Mutating a minibinder against a GntR family regulator

The target is a GntR family transcriptional regulator from Chloroflexota.

Target sequence: MVMSDPTLQEKSLTKLEQAARVLRQAILQGDLRPGQKLKQQELAESLGMSATPVREVLRILEAEGLLVHIPHKGVFVAEVSPEDTEEIAPIRVALESLAVKLSVPRLSEDDIANLERLAQRIEQAWQKMDLANVRRYNYHFHATIYRASGSEILCGLIERLWPRFATDLLWMIPGRAERSIEQHRAILEAIKRRDATGAADLMADHITTAGKSIADFMRQQSASVAADLTSMFEEEAIV

Starting binder sequence: MEIDVGGMTLADMAYQALKKYKKGKEEAKEYFKQIIKFLRENEISKPYIFRNIILFLEANGVDPKEVLDVLRKAL

Predicted structure:
């Protein structure tokens, strides 16, 4: 069995695992957006791989819930809905609150300095309307915390849910980015005091209010506008 | 035709759409055409994207019925 050959297995799995990690991070930090089609040829060129290992990477990420295969259409980054966000928000609260509690005593002084820098970079990127970096730094702020939890299982569960939460909408909702920046500061101050329970409660509130804001935003559209929009794209599809 | 779909995320598209609307409905229409063409060529579902762009424009003072008219003309 090929599995018993550590050199071949190690080389093959290491290269595949590295490619999967690159794509996973691109999805998690928002460089590949929800609903985006992934074209195997373009990925092969970008990753420096032939088509066969690229298909395997896509299959791995599909099994993790990050990608969706739509028959006859291709492979897409998992798309979000308001229903997903409402369901996922309380689950994220439970998981990330636990992650904060576990991570606070484990975060090094270097980790805390990094969190402080990330919080400032989010604010600076927002002031410049640099939305790509707002997304990246926001993800890394959360990831620095939950990865310090010491639990690979917990990290995996959080990451499975991350792209299905409609985070990009937060930057579109009036006042919400500014509130998130304030909340990051409060969480960071609790972390600096090593107040694990306080930081966890603040993270729970942060995620809860974010999910409510997203759901409220998505529900504001009038019935007549929604009907016209739906009809418009049904007619466009026929033509 | 010059195409600029920005950073490819919903928020980037929404802010660019608002920027185009501040210049005029014709610029917004041309941007919507570019988004529609990209999504059509890649067989990407459009309702999530345009639903939220319209909500965003409404939150920034643009009449959503006007946006629908512009979008309809961009199709």
């Amino acid at each position: 069995m090929v599995m018993s050959d550590p050199t071949l297995q190690e080389k093959s799995l290491t290269k595949l695992e590295q490619a999967a990690r690159v794509l996973r991070q691109a999805i998690l930090q928002g460089d590949l957006r929800p609903g985006q089609k992934l074209k195997q040829q373009e990925l092969a060129e970008s990753l420096g791989m032939s088509a066969t290992p690229v298909r395997e990477v896509l299959r791995i990420l599909e099994a993790e819930g990050l990608l969706v295969h739509i028959p006859h259409k291709g492979v897409f980054v998992a798309e979000v809905s308001p229903e997903d966000t409402e369901e996922i928000a309380p689950i994220r609260v439970a998981l990330e609150s636990l992650a904060v509690k576990l991570s606070v005593p484990r975060l090094s002084e270097d980790d805390i300095a990094n969190l402080e820098r990330l919080a400032q970079r989010i604010e600076q990127a927002w002031q410049k309307m640099d939305l790509a970096n707002v997304r990246r730094y926001n993800y890394h702020f959360h990831a620095t915390i939950y990865r310090a939890s010491g639990s690979e299982i917990l990290c995996g569960l959080i990451e499975r849910l991350w792209p299905r939460f409609a985070t990009d909408l937060l930057w579109m909702i009036p006042g919400r980015a500014e509130r998130s920046i304030e909340q990051h500061r409060a969480i960071l101050e609790a972390i600096k005091r090593r107040d694990a329970t306080g930081a966890a409660d603040l993270m729970a509130d942060h995620i809860t209010t974010a999910g409510k804001s997203i759901a409220d935003f998505m529900r504001q559209q009038s019935a007549s506008v929604a009907a016209d929009l739906t009809s418009m794209f049904e007619e466009e599809a026929i033509v | 035709m010059e195409i600029d779909v920005g950073g490819m995320t919903l928020a980037d598209m929404a802010y660019q759409a608002l920027k185009k609307y501040k210049k005029g409905k014709e610029e917004a229409k041309e941007y919507f055409k570019q988004i529609i063409k990209f999504l059509r060529e890649n067989e990407i579902s459009k309702p999530y994207i345009f639903r939220n762009i319209i909500l965003f424009l409404e939150a920034n003072g643009v009449d959503p019925k006007e946006v629908l008219d512009v979008l309809r003309k961009a199709l």

All structures and outcomes here are computed predictions, not measurements.

Step 1. The binder's Ser45, in a loop, makes no lasting contact with the target. Does mutating Ser45 to Arg tend to improve or spoil predicted binding?

Result: It seems to do neither, and the starting design remains the current lead. The arginine only grazes the target's Ile70, probably too lightly to matter.

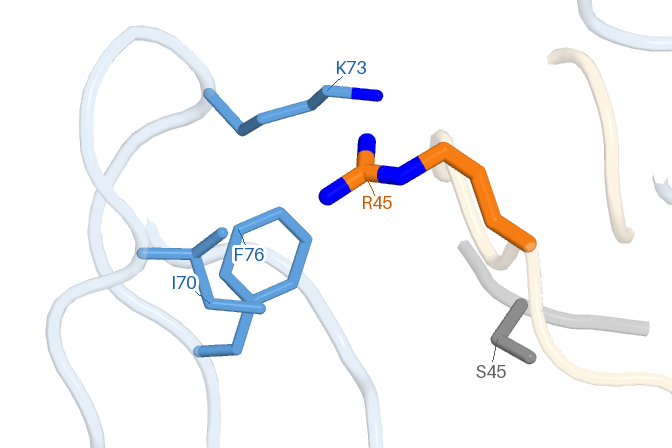
Ser45 to Arg near target Ile70, Lys73 and Phe76, with the old side chain gray, the new one orange and target residues blue. Throughout, dashed lines are the polar contacts of just the one model drawn; the text goes by what most predictions agree on, which may be fewer bonds.

Step 2. Asn42, in the binder's second helix, brushes the target's Lys37 and Phe76. If we mutate Asn42 to Glu, does predicted binding go down?

Result: No, it holds steady, and the lead is unchanged. The glutamate skims Lys37 without forming a salt bridge, so its charge apparently adds little.

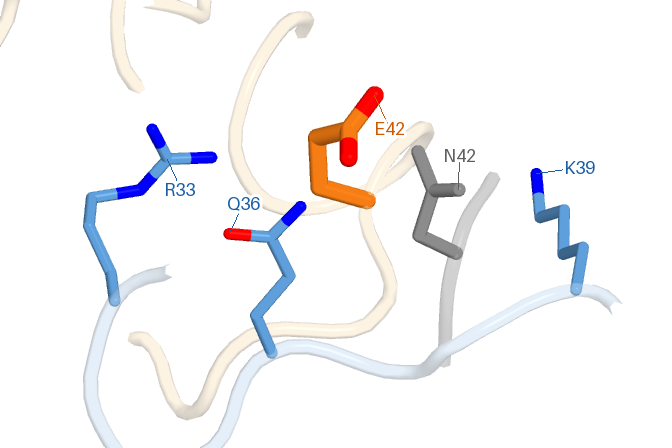
Asn42 to Glu, with target Arg33, Gln36 and Lys39.

Step 3. In the binder's first helix, Tyr15 lies against target Met129, Leu131 and Met172 and hydrogen-bonds to the Trp171 backbone. In its third, Arg51 hydrogen-bonds to target Met218 and Gln221 and touches Leu229, while Leu55 meets Phe217, Met218, Gln220 and Gln221. Would Tyr15 to Arg, Arg51 to Lys and Leu55 to Lys strengthen the modelled grip?

Result: No, they weaken it greatly, and no reliable binding position emerges. Placing charges against largely greasy surfaces is a plausible cause, though no single mutation can be blamed.

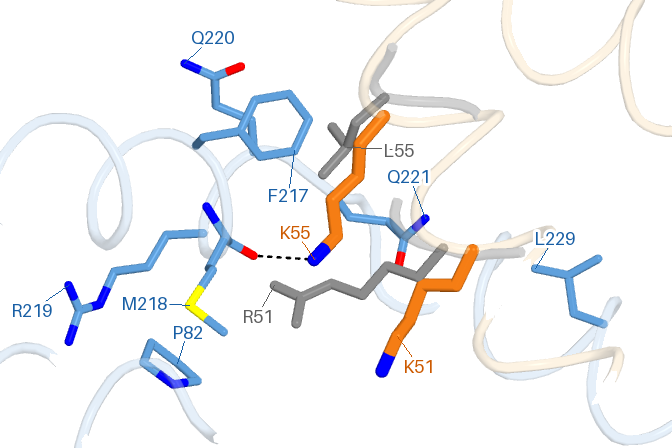
Leu55 to Lys and Arg51 to Lys, with target Phe217, Met218, Gln221 and Leu229.

Step 4. The binder's Tyr15 and Phe56 both touch target Met172, and its terminal Leu75 rests on Met232 and Phe233. Would a variant with Tyr15 to Ile, Phe56 to Ile and Leu75 to Asn beat the current lead?

Result: Probably not; it is predicted to fall far short, with no trustworthy placement. Losing both rings and a hydrophobic leucine may strip away too much nonpolar contact.

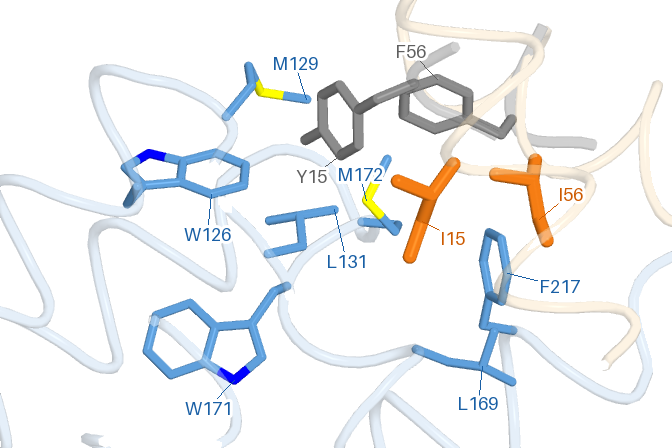
Tyr15 to Ile and Phe56 to Ile, with target Met129, Leu131, Trp171 and Met172.

Step 5. Asp12, in the binder's first helix, touches target Leu131 and forms a salt bridge with Arg135. Would you expect Asp12 to Glu to help the binder engage?

Result: Yes, it is predicted to help, and this becomes the current lead. Glu12 keeps the Leu131 contact but loses the salt bridge and approaches the like-charged target Asp130. Elsewhere, binder Glu43 meets target Lys37, as it did without benefit in step 1. The contacts do not explain the gain.

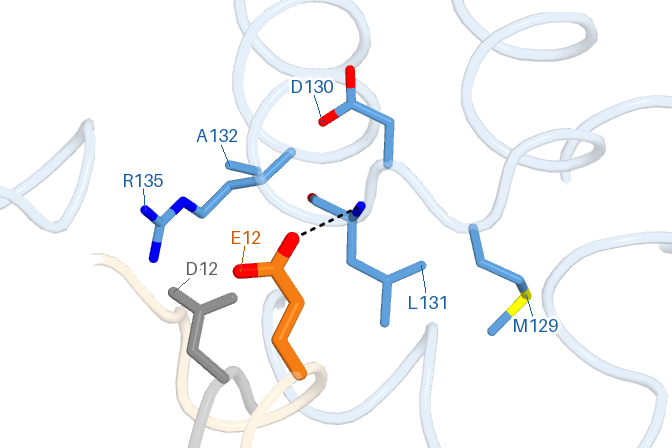
Asp12 to Glu, with target Asp130, Leu131 and Arg135.

Step 6. In the new lead, Arg51 leans on the target's Gln221 and hydrogen-bonds to it through its own backbone. Does Arg51 to Lys tend to improve or spoil predicted binding?

Result: It tends to spoil it, so Arg51 stays. Lysine keeps both the charge and the same contacts, leaving the loss unexplained.

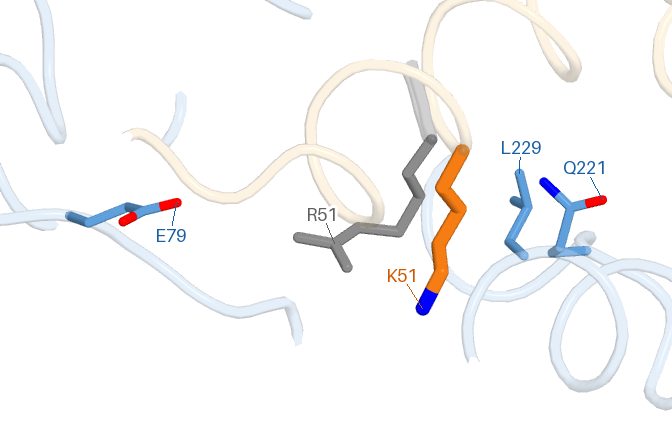
Arg51 to Lys, with target Glu79, Gln221 and Leu229.

Step 7. The binder's Leu55 sits against target Phe217, Met218, Gln220 and Gln221, and its neighbour Phe56 against Met172. If we introduce Leu55 to Asn and Phe56 to His, does predicted binding go down?

Result: Yes, it drops sharply, and the binder finds no dependable position. Both side chains become more polar, and either or both could be responsible.

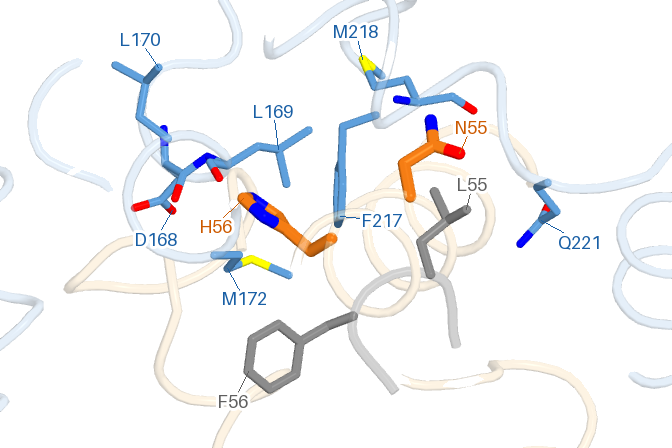
Leu55 to Asn and Phe56 to His, laid onto the earlier design's pose, with target Met172, Phe217, Met218 and Gln221.

Step 8. Asn52, in the binder's third helix, touches the target's Leu169. Would Asn52 to Phe strengthen the modelled grip?

Result: No, it weakens it severely, leaving no credible arrangement of the complex. A leucine neighbour might seem to invite a ring, but there may be too little room for one.

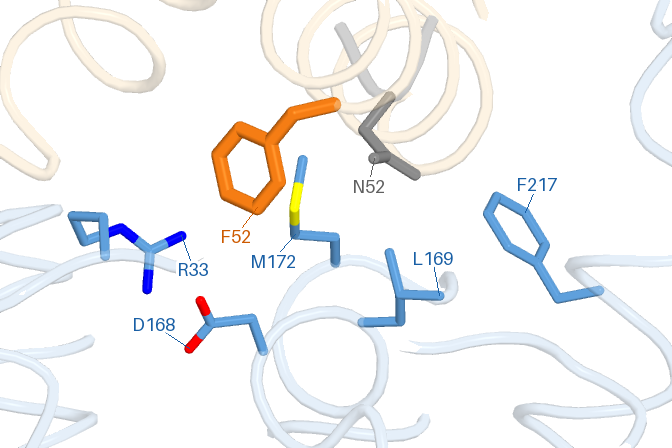
Asn52 to Phe, with target Leu169, Met172 and Phe217.

Step 9. Arg72, in the binder's fourth helix, lies along the target's Met232. If the Arg72 to His variant were built, would it beat the current lead?

Result: Probably not; it is predicted to fall short. Histidine still touches Met232, so the contacts give no clear reason. Arginine's long, flexible chain may simply fit the methionine better.

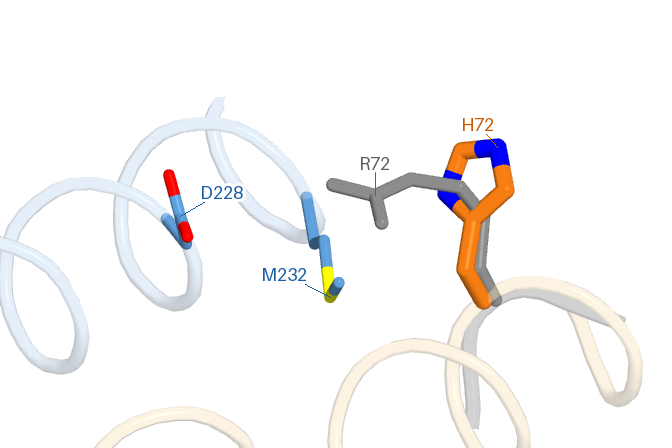
Arg72 to His, with target Asp228 and Met232.

Step 10. Val5, in the binder's opening loop, grazes target Arg33, while Leu71, in the fourth helix, presses on Met232 and Phe233. Would you expect Val5 to Tyr and Leu71 to Tyr to help engagement?

Result: No, they are predicted to hinder it, and neither is kept. Tyr5 has no settled contact. Tyr71 retains its partners and adds a hydrogen bond to target Glu236, but contacts around the binder's first helix rearrange, with Ala11 leaving target Leu131. That disturbance may outweigh the new bond.

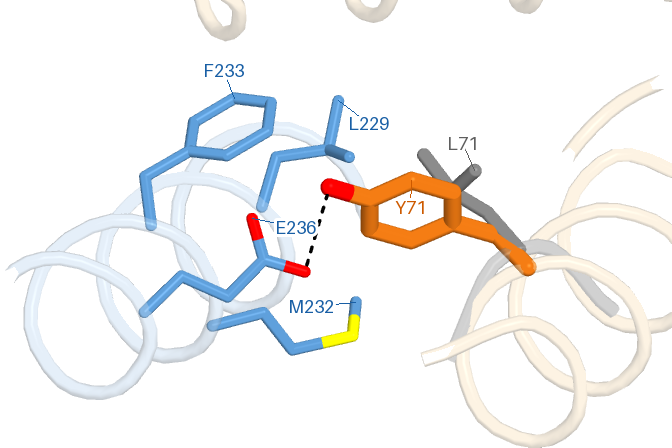
Leu71 to Tyr, with target Met232, Phe233 and Glu236.

Step 11. The binder's Lys46 touches target Phe233, its Phe56 touches Met172, and its Leu75 reaches Met232, Phe233 and Glu236. Do Lys46 to Pro, Phe56 to Val and Leu75 to Ala tend to improve or spoil predicted binding?

Result: They spoil it badly. Pro46 still meets Phe233, and Val56 touches Met172 and target Phe217, but Ala75 keeps only Met232, and binder Ala14 loses Met172. Thinner hydrophobic coverage may be the cost, though the mutations cannot be separated.

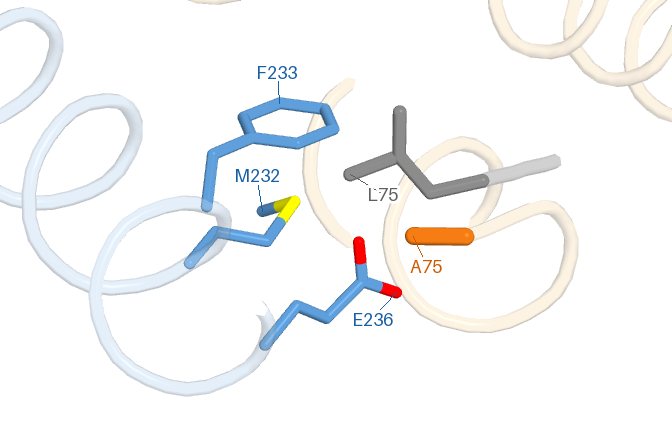
Leu75 to Ala, with target Met232, Phe233 and Glu236.

Step 12. The binder's Glu12 rests on target Leu131, near Asp130. In its third helix, Phe50 meets target Phe233, and Ile54 meets Val225 and Leu229. If we introduce Glu12 to Gly, Phe50 to His and Ile54 to Arg, does predicted binding go down?

Result: Yes, steeply, and no convincing complex forms. Glycine may loosen the first helix, while histidine and arginine bring polarity to a hydrophobic face of the target.

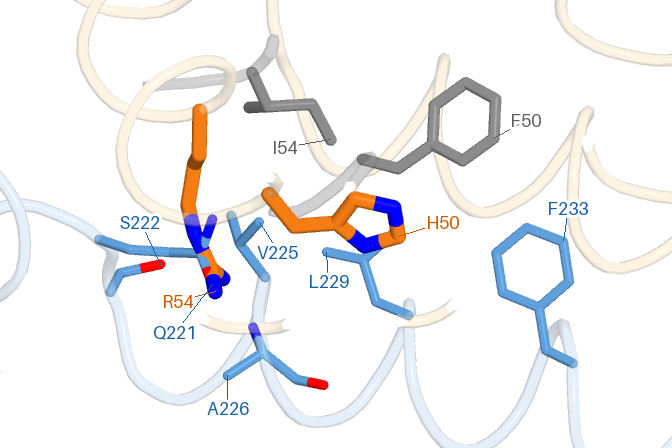
Ile54 to Arg and Phe50 to His, laid onto the earlier design's pose, with target Val225, Leu229 and Phe233.

Step 13. In the current lead, Ser45 pairs backbone to backbone with target Gly35 and hydrogen-bonds to Glu79. Ile49 and Asn60, in the third helix, have no stable target contacts. Would Ser45 to Arg, Ile49 to Tyr and Asn60 to Tyr strengthen the modelled grip?

Result: Yes, they strengthen it, and all three enter the lead. Arg45 keeps the backbone pairing, lies against target Ile70 and Phe76, and forms a salt bridge with Glu79. Tyr49 hydrogen-bonds to the backbone of target Pro34, and Tyr60 rests on Pro174. The longer side chains probably widen the interface. Arg45 alone made no difference in the starting design, so the credit belongs to the group.

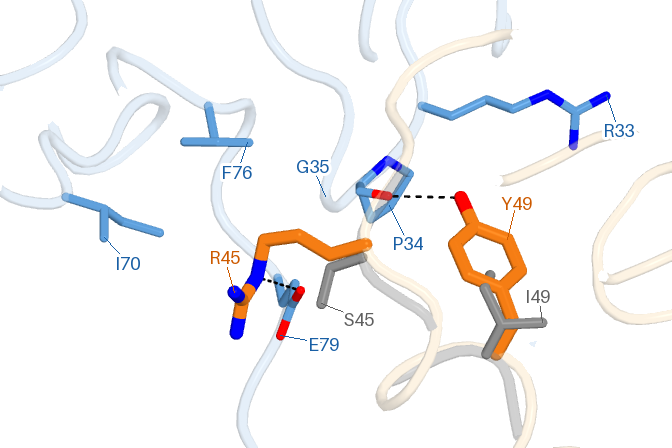
Ser45 to Arg and Ile49 to Tyr, with target Pro34, Gly35, Ile70, Phe76 and Glu79.

Step 14. Pro47, early in the binder's third helix, touches target Phe233, and Leu55 still lies against Phe217, Met218, Gln220 and Gln221. Would a variant with Pro47 to Ile and Leu55 to Asn beat the current lead?

Result: Most likely, yes; it is predicted to bind better and becomes the lead. Ile47 touches target Thr230 as well as Phe233. Asn55 hydrogen-bonds to the Phe217 backbone, Gln220 and Gln221, and the binder's Asn52 and Phe56 now reach Phe217. A small amide seems to suit this partly polar site. That casts suspicion on His56 in step 7, although the surrounding design has changed.

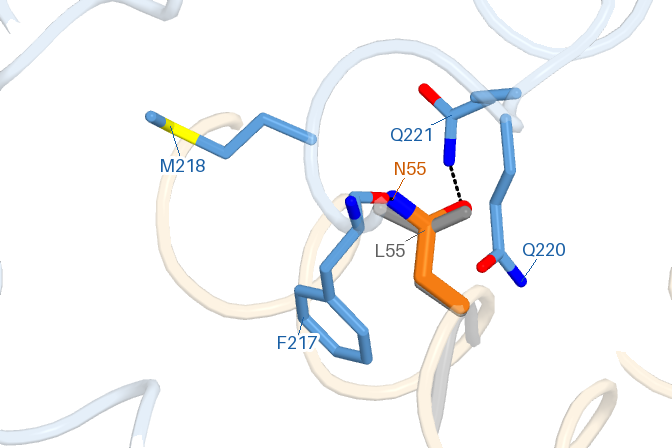
Leu55 to Asn, with target Phe217, Met218, Gln220 and Gln221.

Step 15. The binder's Val5 brushes target Arg33, its Ile54 touches Leu229, and Leu68, in its fourth helix, nestles among Val225, Asp228, Leu229 and Met232. Would you expect Val5 to Glu, Ile54 to Leu and Leu68 to His to help engagement?

Result: No, they are predicted to hinder it greatly. The binder shifts, and none of the new residues holds a lasting contact. Losing the hydrophobic fit around Leu229 is a likely contributor.

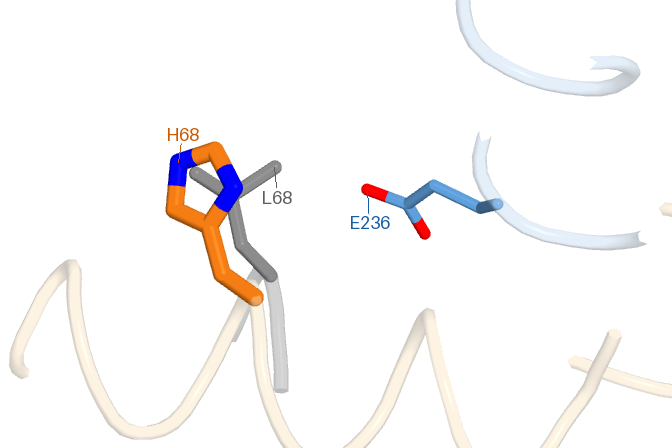
Leu68 to His, with the old binder laid onto the new pose and target Glu236 drawn.

Step 16. Met8, in the binder's opening loop, hydrogen-bonds through its backbone to target Arg33, and Asn52 now touches Leu169 and Phe217. Do Met8 to Tyr and Asn52 to Phe tend to improve or spoil predicted binding?

Result: They spoil it heavily. Tyr8 keeps the backbone bond. Phe52 touches Leu169 but trades Phe217 for Met218, and binder Ala14 loses target Met172. Given step 8, the bulky Phe52 is the likelier cause.

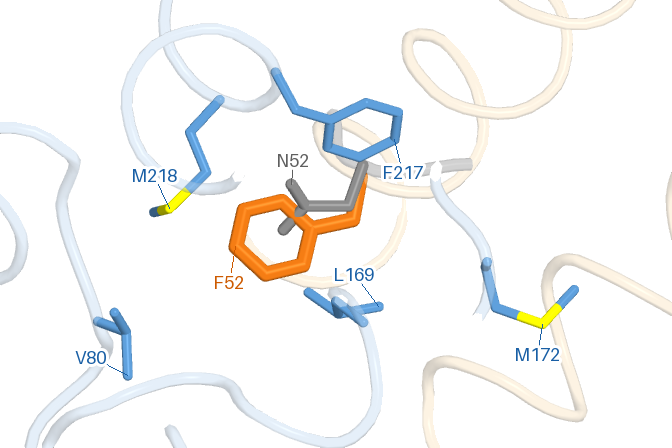
Asn52 to Phe, with target Leu169, Met172, Phe217 and Met218.

Step 17. The binder's Gly6 makes a backbone hydrogen bond to target Arg33. Its Arg45 engages Gly35, Ile70, Phe76, Glu79 and Glu236, and its Arg72 lies along Met232. If we introduce Gly6 to Asp, Arg45 to Tyr and Arg72 to Ala, does predicted binding go down?

Result: Yes, it drops a long way. Asp6 loses Arg33, and Tyr45 merely touches Glu79, without a salt bridge, while Ala72 still meets Met232. Backbone bonds from binder Leu10 and Ala11 to target Asp168 also disappear. The loss probably reflects this widely broken polar network.

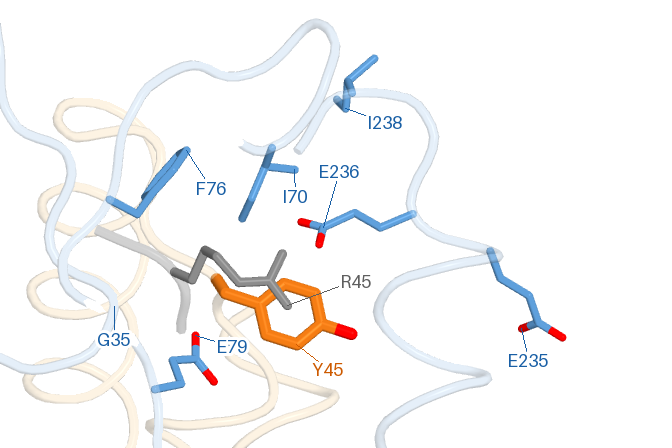
Arg45 to Tyr, with target Gly35, Ile70, Phe76 and Glu79.

The best design is the lead from step 14, predicted to bind far better than the start, with a confidently modelled interface. It carries Asp12 to Glu, Ser45 to Arg, Pro47 to Ile, Ile49 to Tyr, Leu55 to Asn and Asn60 to Tyr.

Final binder sequence: MEIDVGGMTLAEMAYQALKKYKKGKEEAKEYFKQIIKFLRENEIRKIYYFRNIINFLEAYGVDPKEVLDVLRKAL

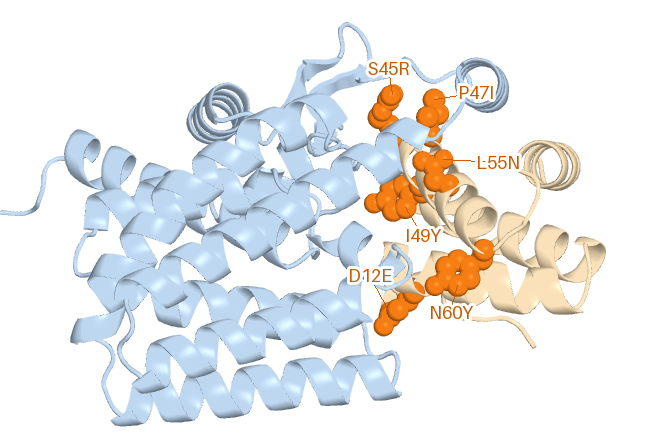
The final complex, with the target pale blue, the binder pale orange and side chains that differ from the start as orange spheres.

The predictions favor hydrophobic cover for two target surfaces. The binder's Tyr15 and Phe56 supply rings to the region spanning target Met129, Leu131, Met172 and Phe217. Its Ile47, Phe50, Ile54, Leu68, Leu71 and Leu75 cover the helix bearing target Val225, Leu229, Met232 and Phe233. Variants that shrink these side chains or make them polar fare poorly, though always with several mutations at once.

Around those surfaces, the predictions favor polar groups with partners: binder Arg45 for target Glu79, Tyr49 for the Pro34 backbone and Asn55 for the stretch from Phe217 to Gln221, with Tyr60 extending the contact to Pro174. They also favor preserving the binder's backbone bonds to target Arg33 and Asp168. Single mutations support glutamate over aspartate at binder position 12, arginine over lysine at 51 and arginine over histidine at 72. The clearest thing to avoid is a bulky phenylalanine at binder position 52, where the small asparagine is preferred.